# Fitting a nanobody to a tetratricopeptide repeat protein

The surface this nanobody covers is a run of neighboring helices on a tetratricopeptide repeat protein from Streptomyces, where charged and polar side chains mingle with small hydrophobic patches. The structures and effects on binding described here all come from computer prediction, not measurement.

The target, possibly one domain of a larger protein: TLVSRNNLAGAYQATGDLNRAIPLYEATLARCEQTLGPTHANTLVTRDNLAGAYEAAGDLDRAVALYEATLARCEQTLGPTHPDTLVTRDNLAGAYEAAGDLDRAVALYEATLARCEQTLGPTHPDTLTSRTILAHVQAAAQISTAIADALTEANRQPPS

The starting nanobody, 113 residues long: DVQLVESGGGLVQPGGSLRLSCAASESIFRVRFMAWYRQGPGEQRELVAVILNSGTAIYADSVKGRFTISRDNAKNMVYLLMSNLRPEDTAVYYCNRFQKGPWGQGTQVTVSS

Numbering runs sequentially along each chain rather than following an antibody scheme. At the start, the nanobody's CDR1 loop reaches from the target's Gly10 to Ile133, CDR2 touches Thr132 and His136, and CDR3 lies near Asp90 and Asp126. Framework residues cover the target's Pro125. Each trial mutates the best nanobody so far, the working design, and is compared with it.

## R30E and F98H

What comes of reversing a charge in CDR1 and putting histidine in CDR3? The result is a better predicted binder, and it becomes the working design.

Phe98 lay against the target's Asp90, Thr112, Asp126, Thr129, Ser130 and Ile133. His98 keeps to Asp126, Thr129 and Ser130 and hydrogen-bonds to the serine, so a polar ring may suit this polar spot. Position 30 only grazes the target before and after, but neither mutation can be credited alone.

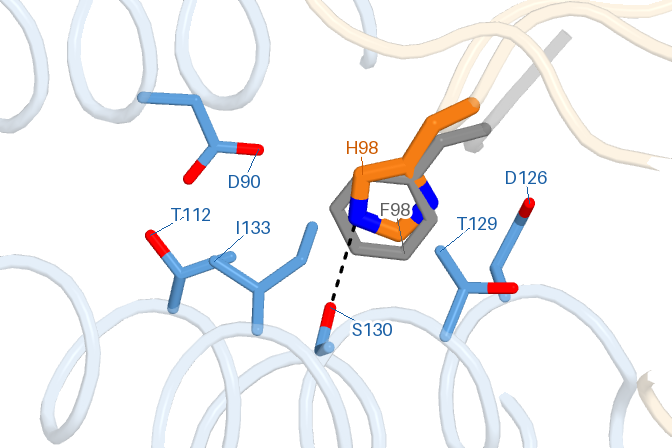
F98H near the target's Asp126, Thr129 and Ser130, with the old side chain gray, the new one orange and target residues blue. Only one of the repeated predictions is pictured each time, with dashes for its possible hydrogen bonds; the text goes by what most predictions agree on, which may be fewer bonds.

## H98Y and K100T

How do tyrosine and threonine fare in CDR3? They make a far poorer predicted binder.

Tyr98 keeps the hydrogen bond to the target's Ser130 and reaches Ile133. Thr100, however, cannot form Lys100's salt bridge with the target's Asp84, and neighboring Gln99 stops packing on Leu86 and Val87. The lost charge, the larger ring or both could be responsible.

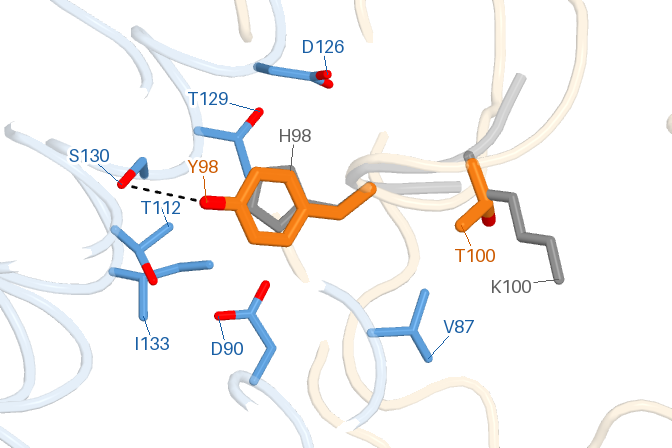
H98Y and K100T with the target's Val87, Asp126, Ser130 and Ile133.

## R32K

Can lysine stand in for arginine in CDR1? This variant is neither a better nor a poorer predicted binder, so Arg32 stays.

Both residues form a salt bridge with the target's Glu55 and pack on Asn91 and Gly94, although their hydrogen bonding to Asn91 differs. A long, positive side chain seems to be what counts.

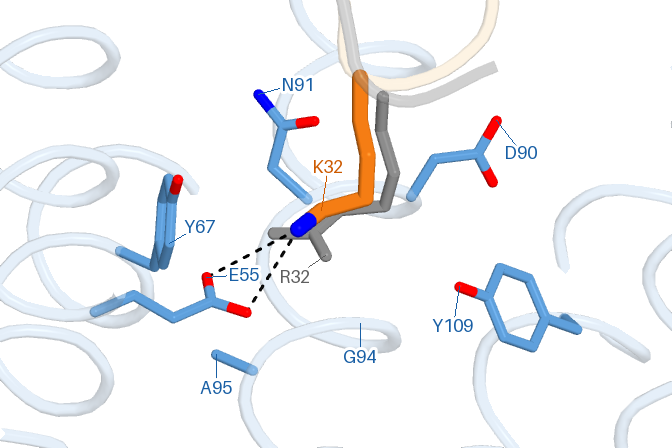
R32K beside the target's Glu55, Asn91 and Gly94.

## I58A

What happens when a CDR2 isoleucine shrinks to alanine? The nanobody becomes a much poorer predicted binder.

Ile58 rests on the target's Thr132 and His136, whereas Ala58 reaches only His136. The nanobody's Thr56 also settles against that histidine, but apparently cannot make up for the missing hydrophobic bulk.

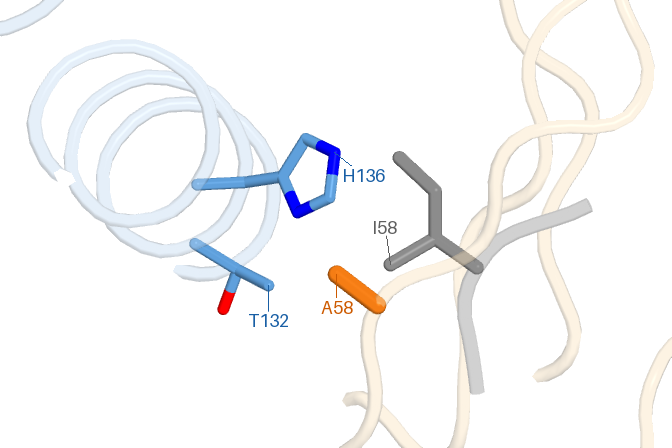
I58A next to the target's Thr132 and His136.

## R32T and H98S

Do small hydroxyl side chains suit positions 32 and 98? This pair gives a far poorer predicted binder, with no reliable placement on the target.

There are no new contacts to interpret. Threonine lacks the charge and length with which Arg32 reached the target's Glu55, and serine lacks the ring that His98 set against Asp126 and Thr129. Either loss might matter.

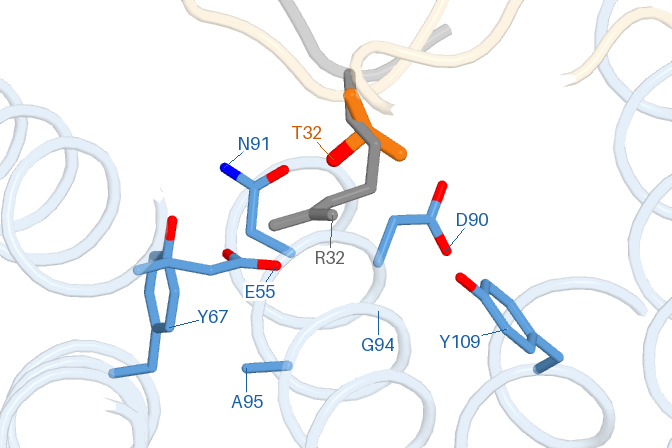
R32T, with the variant laid onto the earlier design's pose, near the target's Glu55 and Asn91.

## F29S

What if CDR1 trades a phenylalanine for serine? A better predicted binder emerges and takes over as the working design.

Phe29 packed on the target's Gly10, Gln13 and Tyr25. Ser29 hydrogen-bonds to the backbone of Gly10 and touches Ala14, while the nanobody's Glu30 gains a hydrogen bond to Tyr25. Glycine leaves a helix backbone accessible, and a small polar residue probably exploits that better than a bulky ring.

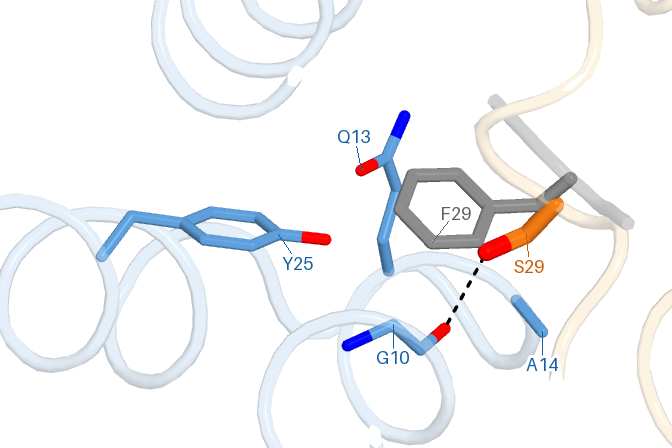
F29S with the target's Gly10, Gln13, Ala14 and Tyr25.

## S29F, M34L, Q99F and K100Y

How do three aromatic residues and a leucine work together? The combination is a poorer predicted binder.

Phe99 extends Gln99's packing to the target's Thr112, Cys116 and Asp126. Meanwhile, Phe29 gives up the hydrogen bond to Gly10, and Tyr100 swaps the Asp84 salt bridge for a hydrogen bond. Position 34 makes no lasting contact either way. The polar losses may outweigh the added packing.

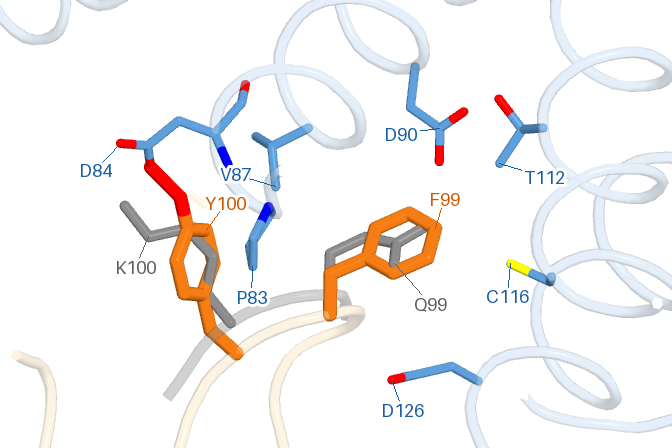
Q99F and K100Y among the target's Asp84, Val87, Thr112 and Cys116.

## F33L and N53D

What about leucine in CDR1 with aspartate in CDR2? The variant is a far poorer predicted binder, and its position on the target is uncertain.

Phe33 lay against the target's Asp90, Tyr109 and Ile133, while Asn53 only brushed Gln13. Losing the ring is the likelier cause, though the added negative charge cannot be ruled out.

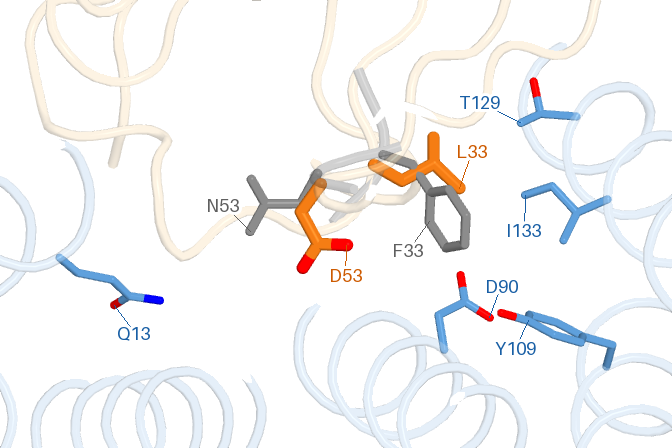
F33L and N53D with the target's Gln13, Asp90, Tyr109 and Ile133.

## F33R

Does arginine suit position 33? On its own, it makes a much poorer predicted binder.

Arg33 forms a salt bridge with the target's Asp90 and a hydrogen bond to Tyr109, but no longer packs on that tyrosine as Phe33 did. The nanobody's His98 also loses hydrogen bonds to Asp126 and Ser130. The new charge pair seems not to repay the lost ring and the disturbance nearby.

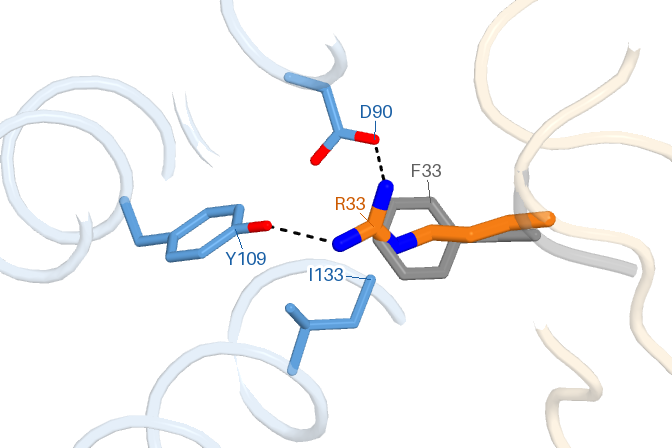
F33R beside the target's Asp90, Tyr109 and Ile133.

## R32D, F33Y, T56V and Q99D

What do two aspartates, a tyrosine and a valine bring? They yield a far poorer predicted binder that sits differently on the target.

Asp32 and Asp99 have no stable contacts, Tyr33 moves to the target's Ala146, Asp149 and Ala150, and Val56 meets Ile143. In the original pose, the aspartates would lie near the target's Glu55, Asp90 and Asp126, so repulsion is a plausible reason for the move.

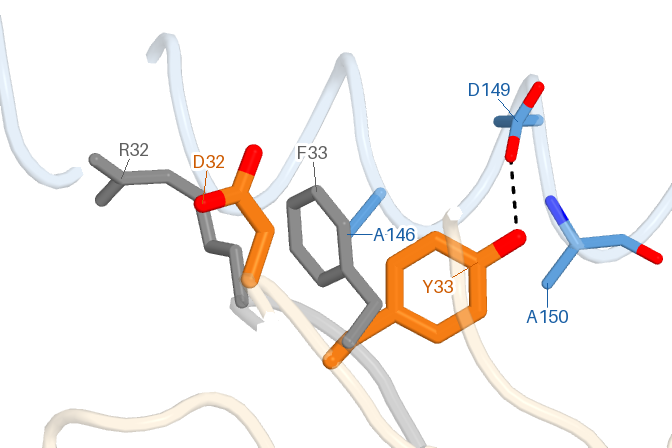
R32D and F33Y, with the old binder laid onto the new pose, near the target's Ala146, Asp149 and Ala150.

## E26N, S27W, V50T and I58L

How does the nanobody take paired changes in CDR1 and CDR2? It is a far poorer predicted binder, with no dependable pose.

Glu26, Ser27 and Val50 made only glancing contacts. Tryptophan at 27 may crowd the target's helix around Asn7 and Gly10, and leucine may fit Thr132 and His136 differently from Ile58. The contacts cannot settle the cause.

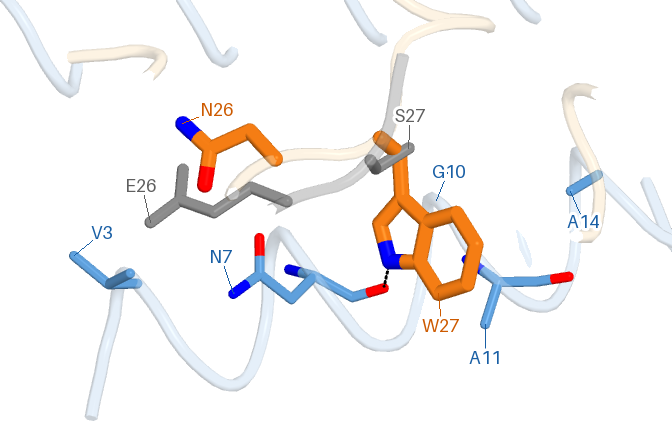
S27W and E26N near the target's Val3, Asn7, Gly10 and Ala11.

## E26M, R32H, I58V and Q99L

What follows from changing all three loops at once? This set produces a poorer predicted binder.

Leu99 packs more broadly than glutamine, Val58 retains the target's Thr132 and His136, and Met26 makes no consistent contact. His32 hydrogen-bonds to Glu55 and Asn91 but loses Arg32's salt bridge and its contacts with Tyr67 and Gly94. That may be the main cost, though it is not isolated.

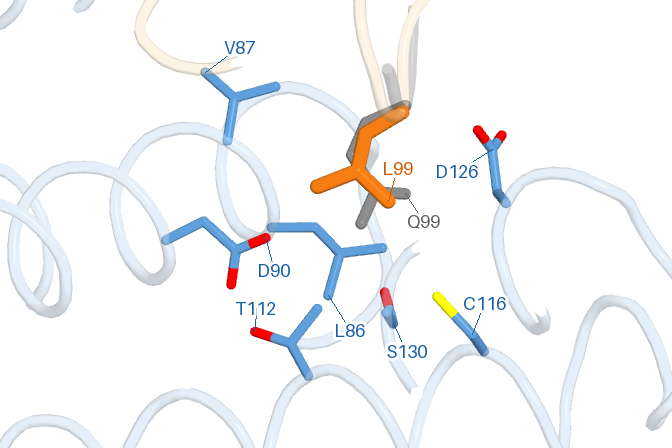
Q99L among the target's Leu86, Val87, Asp90, Thr112 and Asp126.

## R32Q and F33Y

Do glutamine and tyrosine work side by side in CDR1? Together they are part of a much poorer predicted binder.

Tyr33 preserves the ring's packing and adds hydrogen bonds to the target's Tyr109 and the Asp90 backbone. Neutral Gln32 only skims Glu55, Asn91 and Gly94, which again suggests that arginine's charge and reach matter.

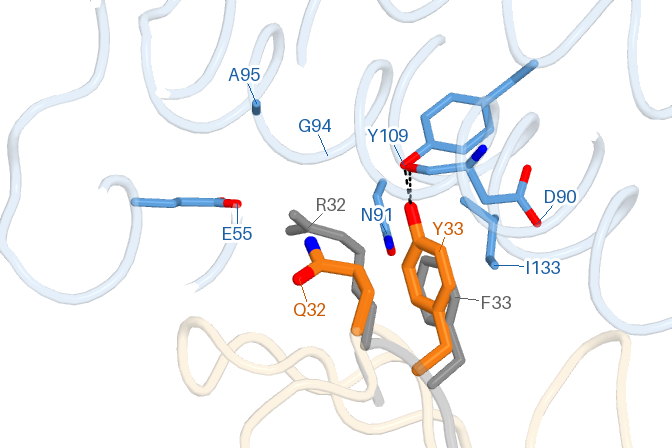
R32Q and F33Y with the target's Glu55, Asp90, Asn91 and Tyr109.

## E30N, L52S, N53S and Q99F

How do three small polar residues combine with phenylalanine at 99? They give a better predicted binder, and all four mutations enter the working design.

Asn30 keeps Glu30's hydrogen bond to the target's Tyr25 and adds bonds to Gln13 and the Asn49 backbone, helped by an amide that can both donate and accept. Phe99 covers Leu86, Val87, Thr112, Cys116 and Asp126, this time with Ser29 and Lys100 intact. Neither new serine makes a lasting contact. The credit belongs to the group.

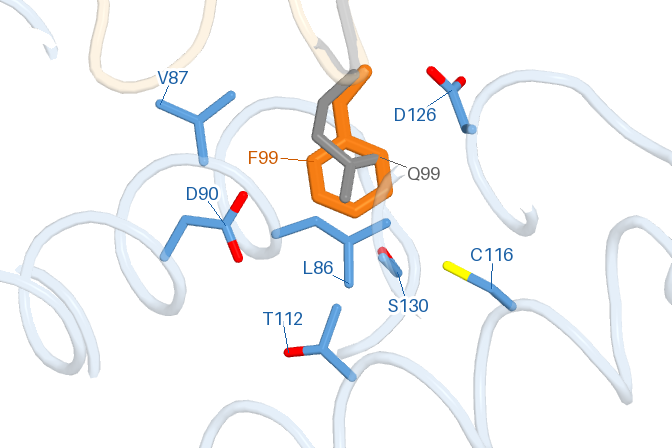
Q99F among the target's Leu86, Val87, Thr112, Cys116 and Asp126.

## F99V

Does position 99 need a ring? With valine, the nanobody is about as good a predicted binder, and Phe99 remains.

Val99 loses the target's Thr112 and Cys116, gains Pro83, and keeps Leu86, Val87 and its own backbone hydrogen bond to Asp126. A modest hydrophobic side chain appears sufficient.

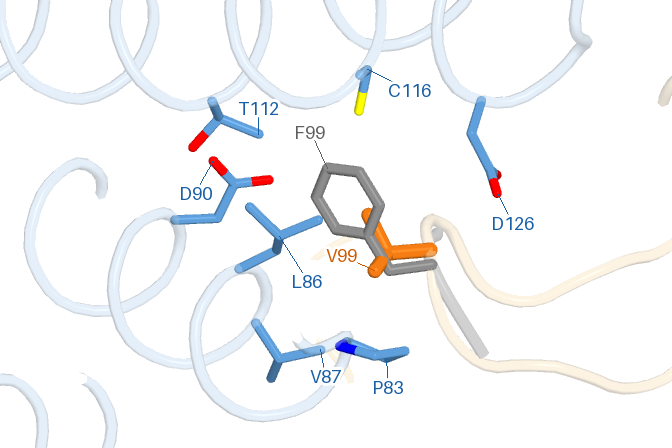
F99V with the target's Pro83, Leu86, Val87, Thr112 and Cys116.

## F33H and F99G

What happens when two phenylalanines become histidine and glycine? The outcome is a poorer predicted binder.

His33 hydrogen-bonds to the target's Asp90 and still touches Ile133, but loses Tyr109. Gly99 retains only its backbone hydrogen bond to Asp126. Both shed packing, so either could contribute.

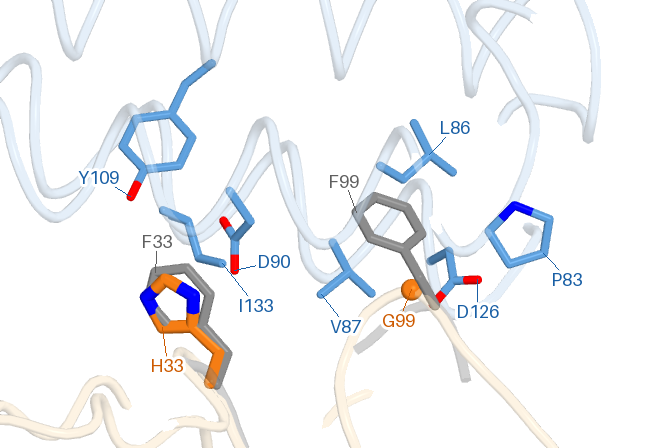
F99G and F33H near the target's Leu86, Val87, Asp90, Tyr109 and Ile133.

## F33Y

What does tyrosine at 33 do by itself? It leaves an essentially equal predicted binder, so the working design keeps Phe33.

Tyr33 stays on the target's Ile133 and exchanges packing on Asp90 and Tyr109 for a hydrogen bond to Tyr109. This tolerance suggests that the earlier R32Q and F33Y pair suffered mainly from losing arginine.

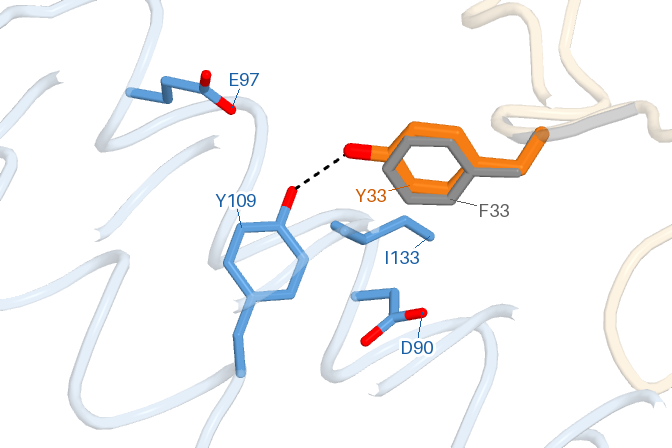
F33Y beside the target's Asp90, Tyr109 and Ile133.

## E26F, N30G, F33I and F99Q

How does a reworked CDR1 fare with glutamine back at 99? It makes a far poorer predicted binder.

Phe26 only brushes the target's Asn7, where Glu26 packed on Val3 and Asn7. Gly30 loses the hydrogen bonds to Gln13 and Tyr25, and Ile33 touches only Ile133. Gln99 hydrogen-bonds to Asp90 but gives up Thr112 and Cys116. These losses probably add up.

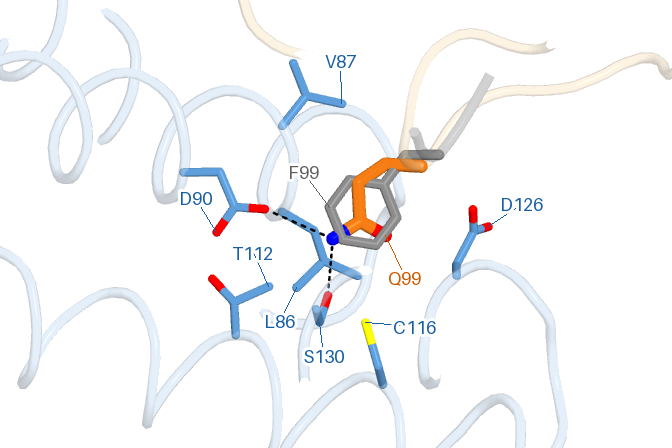
F99Q among the target's Leu86, Val87, Asp90, Thr112 and Cys116.

## What this target wants

The best design carries F29S, R30N, L52S, N53S, F98H and Q99F relative to the start. It is a far better predicted binder than the starting nanobody, with a confidently modelled interface.

Its sequence: DVQLVESGGGLVQPGGSLRLSCAASESISNVRFMAWYRQGPGEQRELVAVISSSGTAIYADSVKGRFTISRDNAKNMVYLLMSNLRPEDTAVYYCNRHFKGPWGQGTQVTVSS

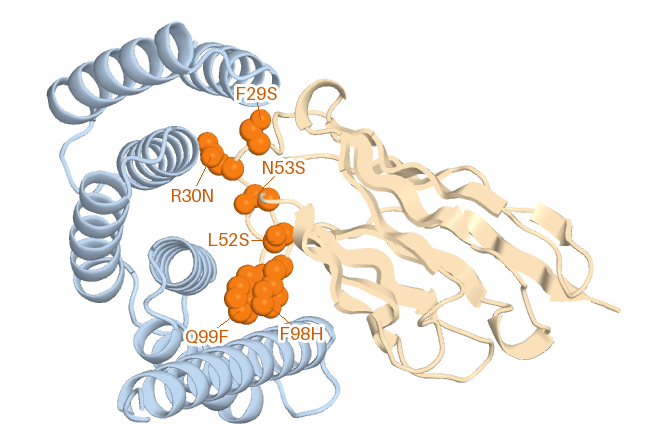
The whole final complex, with the target pale blue, the binder pale orange and side chains that differ from the start as orange spheres.

The clearest preferences come from single mutations. The predictions favor a small polar residue at nanobody position 29 against the target's Gly10, and arginine or lysine at 32 facing Glu55. They favor phenylalanine or tyrosine at 33 by Tyr109 and Ile133, and hydrophobic bulk such as isoleucine at 58 over Thr132 and His136. At 99, phenylalanine and valine serve about equally against Leu86 and Val87.

With less certainty, because these positions changed alongside others, they favor asparagine at 30 for Gln13 and Tyr25, histidine at 98 for Ser130, and lysine at 100 for Asp84. The nanobody's Tyr37, Arg45 and Trp103 cover the target's Pro125 but go untested.

The predictions argue against a bulky ring at 29, losing the positive charge at 32, arginine at 33, alanine at 58 and, more tentatively, acidic residues facing the target's acidic ones. A new hydrogen bond or salt bridge is no guarantee of better predicted binding when it displaces packing that already fits.